# Nanobody mutations against 2-C-methyl-D-erythritol 2,4-cyclodiphosphate synthase

The nanobody covers an exposed helix and neighbouring loops on its target, 2-C-methyl-D-erythritol 2,4-cyclodiphosphate synthase from the Terrabacteria group. All structures and binding outcomes here are computed, not measured.

Target sequence: MLRVGSGLDVHAFALDVPLWLGGILIPHSHGLAGHSDGDVAVHALIDALLGAAGRGDIGEWFPSTDERWRRTRSTEMLRHVWSALKDDDWRLENVDLTIVAAEPRLAGYRQPMRLAIADALTCEIGQVSLKATTTDGMGAIGRAEGILAMATALLWRDDDQ

Starting nanobody: QVQLVESGGSLVQPGGSLRLSCAASGRNVNDLIIGWFRQAPGKEREFVAAILWSSGLTNYADSAKGRFTLSRDNTKNTVYLQMNSLKPDDTAVYYCAAYDTGGYDEDDEGEPYWGQGTQVTVSS

Here is the predicted structure of the unmutated complex.
């Protein structure tokens, strides 16, 4: 059976915090606020996977009160979730991510992001699509107050369970 | 701080082969993605290929698939780009870049480090 899930996450910029996005560190004057590394793209992907499997959301799996995951790279959170879904016989068909940001410019980072995500999902690079766009200067994202990410995941599992 | 040194760029005839090298120093490469980009005159820099050091997972641009192969040498902290069946359209300055995936000492600056580039010219 096929199952689709989606995730959406938004984080505000914070001063003197490194910018983790799409599983890689990006040079910028600000990073994203959060309990973990603030990687909004990986967070959206986690929610998409969990939604597809009907297994809740990132907040249920990684409560801010749980010290085990404090300061953890979001890609390690992703590996943890995906390992649990694989143990429940879910397989990945594909994922598609969109990052919406006024800054920094992301064109040179998209392919490395795909590689980092494909590694975390132990999948082929062709199963990971990642796009970057802007809001044409409109709204909070257009004023560079933060970054928004969306993800869609398509999973499948044999019907006999 | 990561330092990247490219080498191996040369003039070759169409159909020829070259091997480019990207030597990384200054930190543990295990947390890095090492990529190759190229820029032809009057064009934007474009992706060629990348390798995640820790797993060896690779990604190739469509223009590189089947002709170019990445490999790594853990003892030299070096990534090689073997380029076969070269065409005039492959003429460009080739740049090596490094991307941090989660390593990090406080000294990390978090930016892709670019080498100075190495010129590849494919011409009769």
């Amino acid at each position: 059976m096929l199952r689709v899930g989606s995730g959406l996450d938004v984080h505000a910029f914070a001063l003197d915090v490194p910018l983790w996005l799409g599983g890689i560190l990006i040079p910028h004057s600000h990073g994203l606020a959060g309990h973990s590394d603030g990687d909004v793209a990986v967070h959206a992907l986690i929610d998409a996977l969990l939604g597809a499997a009907g297994r809740g959301d990132i907040g249920e799996w990684f409560p801010s009160t749980d010290e085990r995951w404090r300061r953890t790279r979001s890609t390690e959170m992703l590996r943890h979730v995906w390992s649990a879904l694989k143990d429940d016989d879910w397989r990945l068909e594909n994922v598609d991510l969109t990052i919406v940001a006024a800054e920094p410019r992301l064109a040179g980072y998209r392919q490395p992001m795909r590689l980092a995500i494909a590694d975390a999902l132990t999948c082929e690079i062709g199963q990971v699509s990642l796009k970057a766009t802007t809001t044409d200067g409109m709204g909070a994202i257009g004023r560079a107050e933060g970054i928004l990410a969306m993800a869609t995941a398509l999973l499948w599992r044999d019907d006999d369970q | 701080q990561v330092q990247l040194v490219e080498s191996g760029g040369s003039l070759v005839q169409p159909g020829g082969s070259l091997r480019l090298s990207c030597a990384a120093s200054g930190r543990n490469v295990n947390d890095l993605i090492i990529g190759w980009f190229r820029q032809a005159p009057g064009k934007e820099r474009e992706f060629v290929a990348a390798i995640l050091w820790s797993s060896g997972l690779t990604n190739y641009a469509d223009s590189a698939k089947g002709r170019f192969t990445l490999s790594r040498d853990n003892t030299k902290n070096t990534v090689y780009l073997q380029m076969n069946s070269l065409k005039p359209d492959d003429t460009a300055v080739y740049y090596c870049a490094a991307y941090d995936t989660g390593g990090y000492d406080e000294d990390d600056e978090g930016e892709p480090y670019w080498g100075q580039g190495t010129q590849v010219t494919v011409s009769s």

Numbering is sequential along each chain, not by an antibody scheme. Initially, binder I33, F47, L52, S55, L57, N59 and Y99 line the target helix from G108 to D119, while binder D100, E111 and P112 meet the target loop at L25 and P27. Each variant is built on the current lead, the best design so far.

## S55Q

Given S55Q, the variant is expected to fall far short of the starting design in binding the target. The CDR2 serine hydrogen-bonds to target D119, whereas the glutamine variant cannot be placed reliably. A short hydroxyl side chain may suit this bond's geometry better. S55 stays.

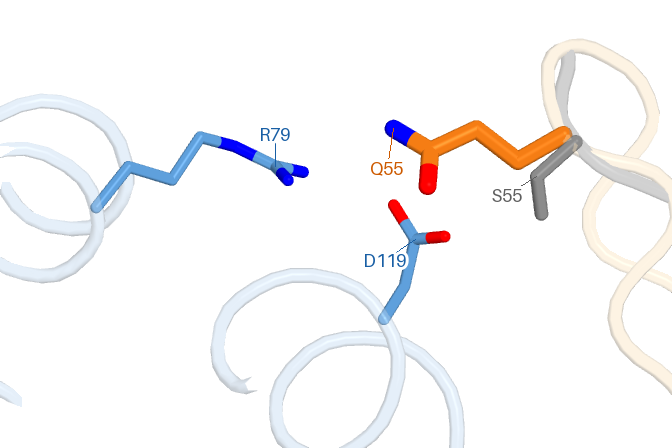
S55Q overlaid on the earlier pose near target R79 and D119, with the old side chain gray, the new one orange and target residues blue. Throughout, dashed lines are the polar contacts of just the one model drawn; the text follows the consensus of the predictions, so the two can differ.

## S55R and G110R

Incorporating S55R and G110R is predicted to reduce affinity. Binder R55 replaces the hydrogen bond to target D119 with a salt bridge, and R110 in CDR3 bonds to the backbone of target V17. However, binder L52 loses target L115, and binder E111 loses target P27. The lost packing may outweigh the polar gains, and neither mutation is kept.

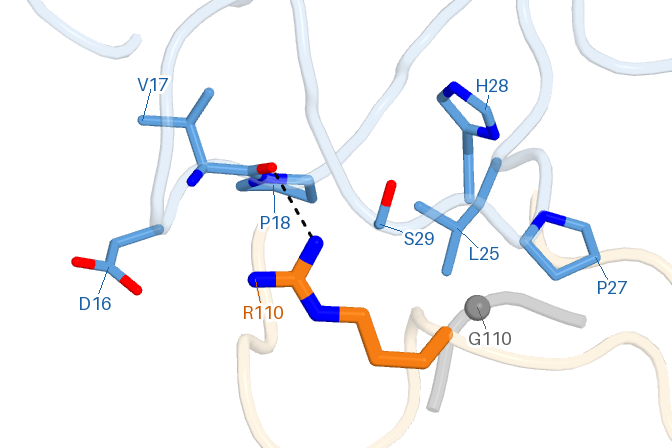
G110R near target D16, V17, P18 and P27.

## L57K and E109K

Against the target, the L57K and E109K variant performs better in the model than the current lead. In CDR2, K57 retains leucine's contacts with target L115, A118 and D119 while adding a hydrogen bond to the C123 backbone. Position 109 in CDR3 reverses its charge but still only grazes the target around P27. Either mutation could be responsible, and both carry forward.

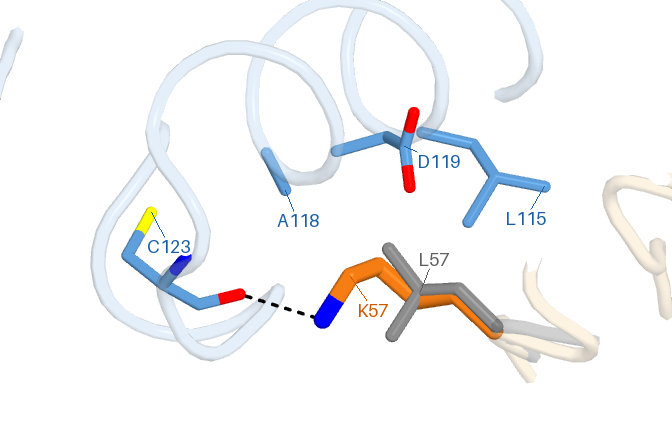
L57K beside target L115, A118, D119 and C123.

## I33R

Relative to the current lead, I33R makes the predicted interaction far weaker. The CDR1 isoleucine rests against target P112 and L115, and no dependable pose emerges with arginine. This nonpolar patch probably accommodates a long, charged side chain poorly. I33 stays.

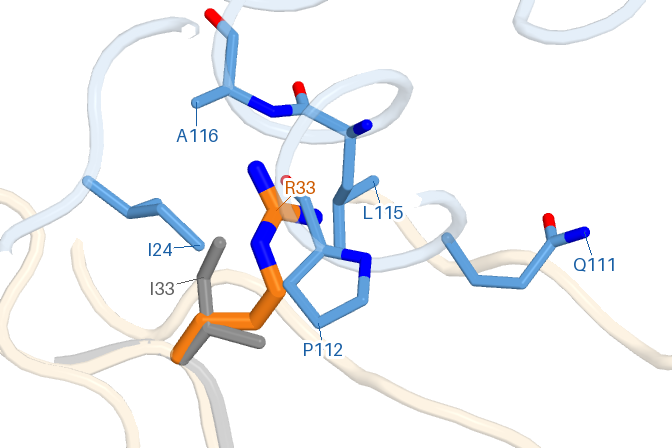
I33R overlaid on the earlier pose near target P112, L115 and A116.

## T58F

If T58F is introduced, the computed verdict for binding is impairment. Both side chains at this CDR2 position only brush target L115, and the backbone of binder G102 gains a hydrogen bond to target R73. These contacts do not explain the decline. The mutation is dropped.

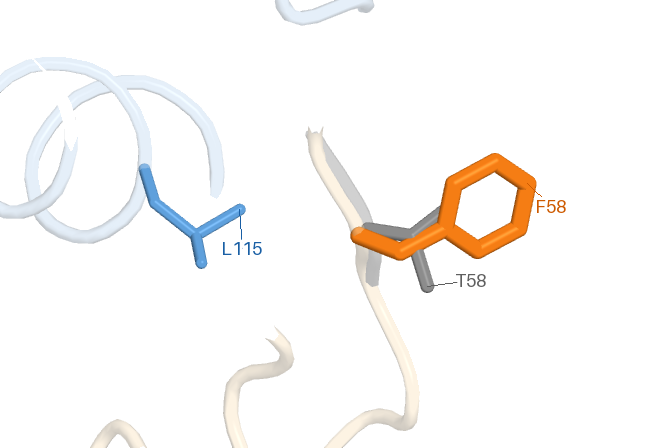
T58F beside target L115.

## T58S and Y104V

Given T58S and Y104V, the variant is expected to roughly equal the current lead in binding. Binder position 58 remains peripheral, and valine in CDR3 gives up tyrosine's faint contact with target W20, R71 and R73. Neither original side chain seems to contribute much at this stage. The lead is unchanged.

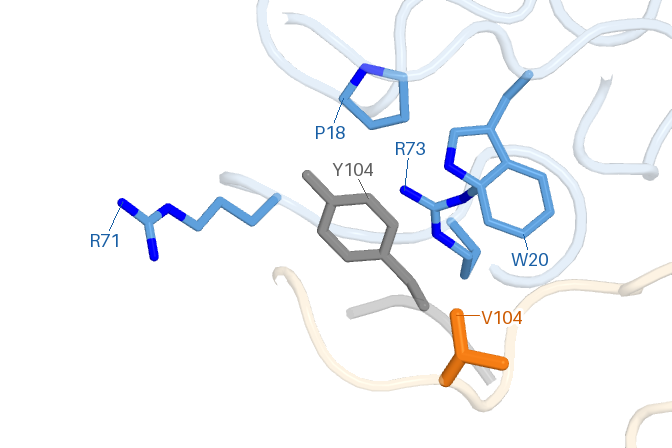
Y104V near target P18, W20, R71 and R73.

## I33K and I51W

Incorporating I33K and I51W is predicted to reduce affinity sharply, and the binding pose becomes uncertain. Lysine puts a charge where binder I33 meets target P112 and L115, echoing I33R. Tryptophan may also strain CDR2, where I51 hardly reaches the target. Both are discarded.

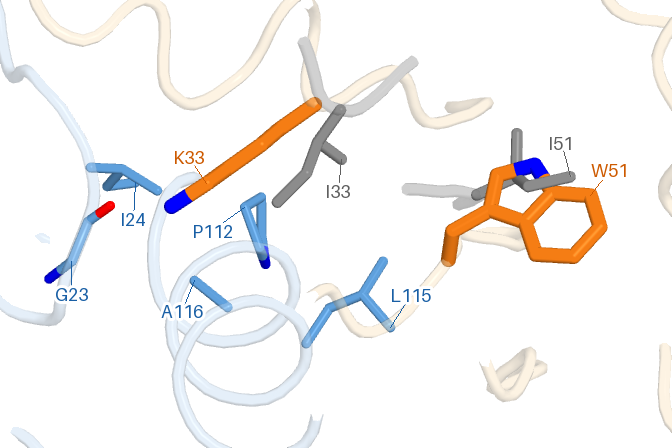
I33K and I51W overlaid on the earlier pose near target I24, P112 and L115.

## I33A

Against the target, the I33A variant is modelled as performing worse than the current lead. Alanine loses the contacts with target P112 and L115, and a new salt bridge between binder K109 and target D16 does not compensate. This suggests that position 33 needs nonpolar bulk as well as neutrality, and isoleucine remains.

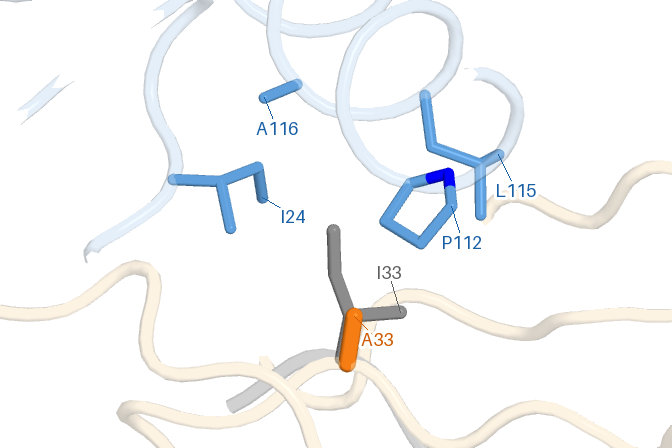
I33A near target I24, P112, L115 and A116.

## D100V

Relative to the current lead, D100V makes the predicted interaction stronger. Either residue at this CDR3 position lies against target L25 and forms a backbone-to-backbone hydrogen bond with it. Valine plausibly suits the leucine better because it avoids shielding a carboxylate from water. Binder T101 also gains a bond to the target G23 backbone, while binder Y104 and K109 reach target D37 and D16, respectively. D100V joins the lead.

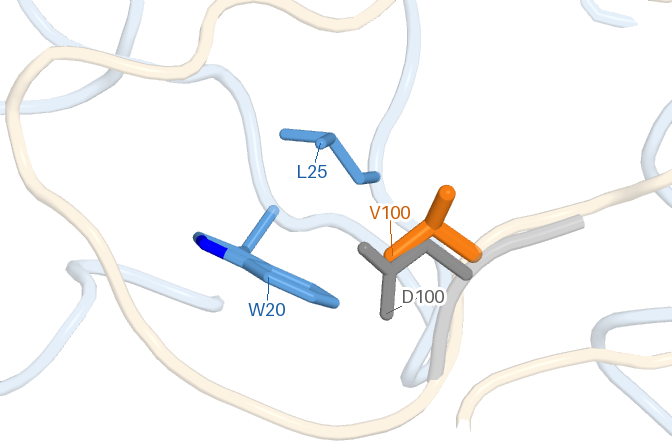
D100V beside target W20 and L25.

## L52A and S55T

If L52A and S55T are introduced, the computed verdict is severe impairment. In CDR2, A52 still reaches target L115 but loses D119, although T55 preserves the hydrogen bond to D119. Binder T101 and Y104 also lose loop contacts. Thinner packing against the helix is a plausible cause, but the two effects cannot be separated. Neither mutation is kept.

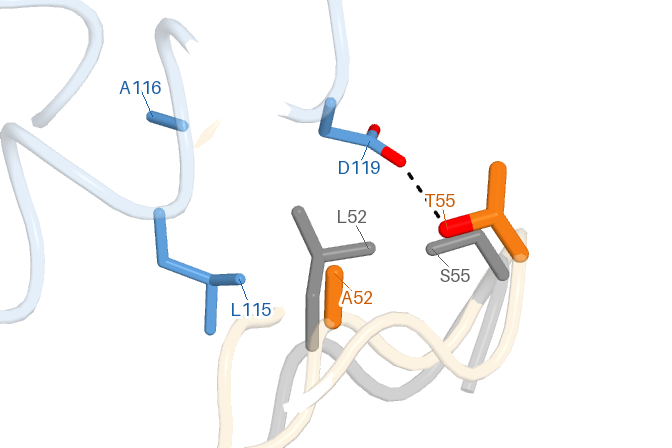
L52A and S55T near target L115, A116 and D119.

## L52F and E106D

Given L52F and E106D, the variant is expected to bind less well than the current lead. Binder F52 keeps target L115 and D119 and adds A116, while the shorter D106 in CDR3 loses glutamate's salt bridge to target R71. That loss or an awkward fit of the ring could account for the result. Both are dropped.

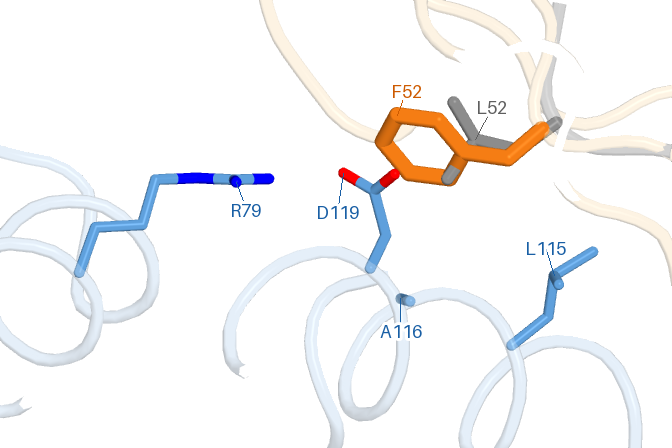
L52F near target R79, L115, A116 and D119.

## K57Y and Y99I

Incorporating K57Y and Y99I is predicted to reduce affinity greatly. Binder Y57 loses target L115 and the bond to the C123 backbone. In CDR3, I99 still contacts target I24, Y109 and P112 but has no hydroxyl for the target G108 backbone. Poorer shape matching at either site may be the cause, and the lead stands.

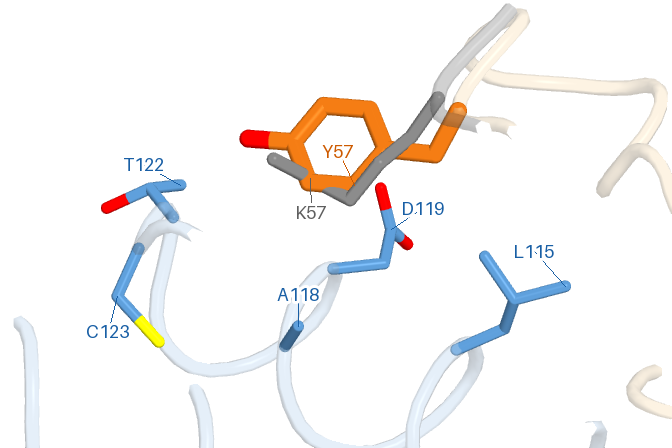
K57Y near target L115, A118, D119 and C123.

## Y99F and G103P

Against the target, the Y99F and G103P variant performs better in the model than the current lead. Binder F99 stays against target Y109 and P112 without the bond to target G108, so the ring may matter more than the hydroxyl. Binder P103 gives up glycine's backbone bond to target R73 but may stiffen CDR3, and neighbouring Y104 gains contact with target P18. Neither mutation can be credited alone, and both carry forward.

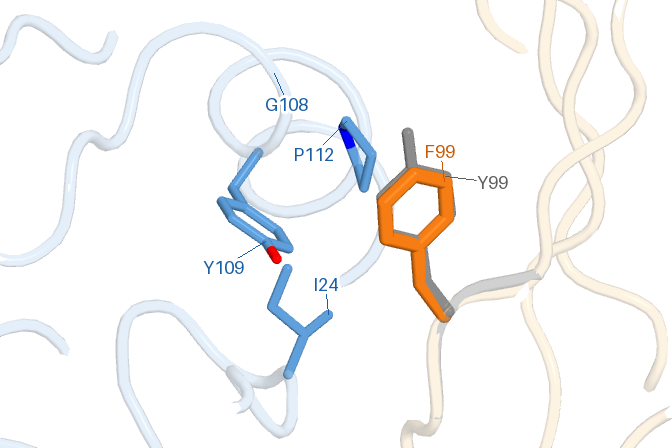
Y99F near target I24, G108, Y109 and P112.

## K57L

Relative to the current lead, K57L makes the predicted interaction neither clearly stronger nor weaker. Leucine keeps target L115, A118 and D119 and loses the C123 backbone bond, which therefore looks dispensable. The earlier gain may owe more to E109K, although the background has since changed. K57 stays.

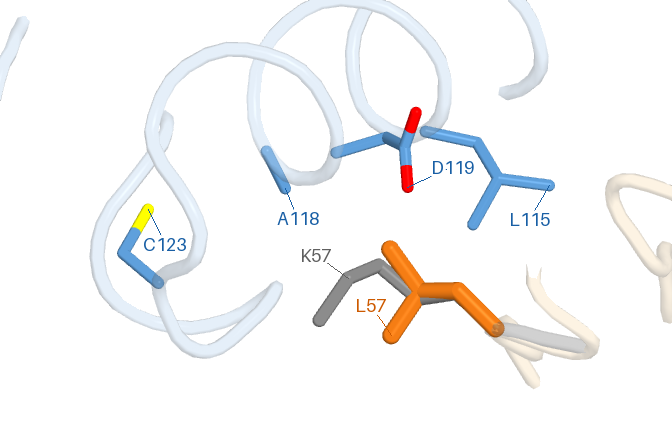
K57L beside target L115, A118, D119 and C123.

## K57I and E106R

If K57I and E106R are introduced, the computed verdict is essentially no change. Binder I57 retains only target L115 and A118. Binder E106 is marginal to the interface in this lead, and arginine there brings a like charge near target R71 with no evident net cost. Neither is adopted.

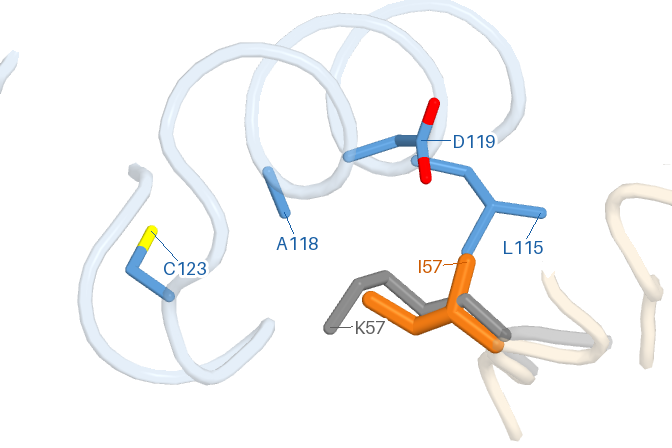
K57I beside target L115, A118, D119 and C123.

## L52G and S55M

Given L52G and S55M, binding is expected to fall far below that of the current lead. Binder G52 scarcely reaches target L115, and binder M55 touches target D119 without the hydrogen bond. As with L52A and S55T, shrinking position 52 while enlarging 55 appears to spoil the fit to the helix. Both are discarded.

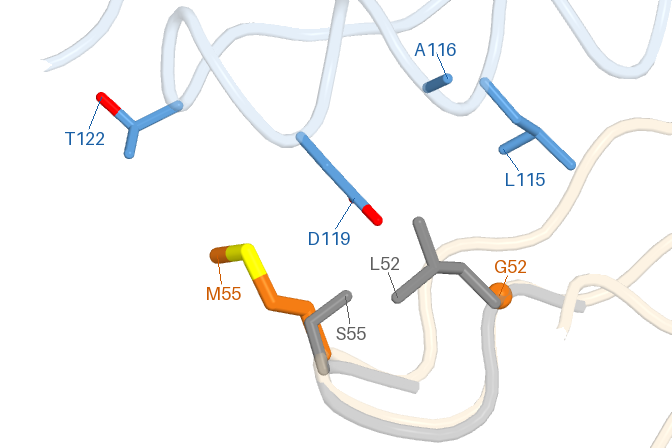
L52G and S55M near target L115, A116, D119 and T122.

## K57R and T58D

Incorporating K57R and T58D is predicted to leave affinity about the same. Binder R57 keeps lysine's contacts, reaches target T122 and forms a salt bridge with target D119. Binder D58 stays peripheral, and binder N59 loses target L115. The added contacts bring no net benefit in this pairing, so the lead stands.

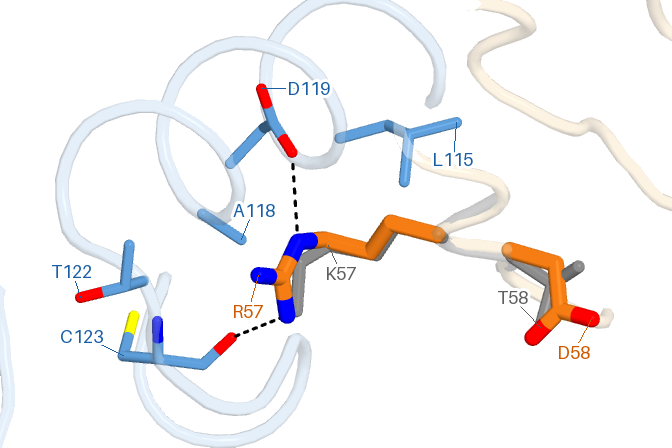
K57R and T58D near target L115, D119, T122 and C123.

## The final design and what the target favors

The best design carries L57K, Y99F, D100V, G103P and E109K. It is predicted to bind far better than the start, with a confidently modelled interface.

Final sequence: QVQLVESGGSLVQPGGSLRLSCAASGRNVNDLIIGWFRQAPGKEREFVAAILWSSGKTNYADSAKGRFTLSRDNTKNTVYLQMNSLKPDDTAVYYCAAFVTGPYDEDDKGEPYWGQGTQVTVSS

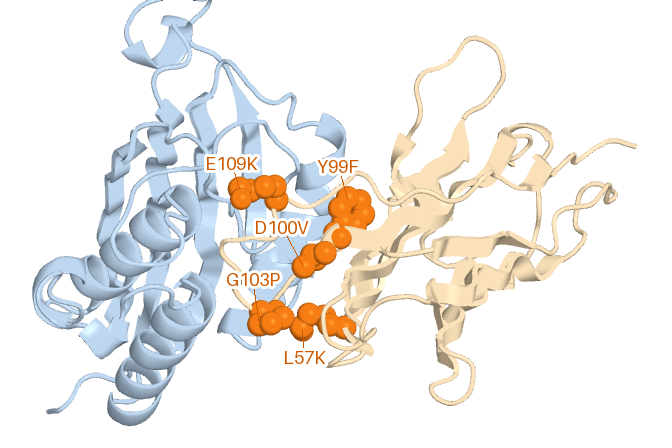
The final complex, with the target pale blue, the binder pale orange and side chains that differ from the start as orange spheres.

Along the helix, the predictions favor medium-sized aliphatic side chains at binder positions 33 and 52, around target L115, and serine at 55 to hydrogen-bond with target D119. A ring at binder position 99 appears to suit target Y109 and P112. Binder position 57 accepts leucine, isoleucine, lysine or arginine, all of which cover target L115 and A118. Binder F47 and N59 contact target Q111 but are untested.

Along the loops, the predictions favor valine over aspartate at binder position 100, with its backbone paired to target L25. Binder P103 and K109 belong to favorable pairs of mutations, and K109 ends up against target D16 to P18.

The predictions disfavor a positive charge or alanine at binder position 33, glutamine at 55, phenylalanine at 58, a smaller residue at 52 combined with a larger one at 55, and the pairs L52F with E106D and K57Y with Y99I. Overall, they reward well-fitted nonpolar packing more consistently than added salt bridges.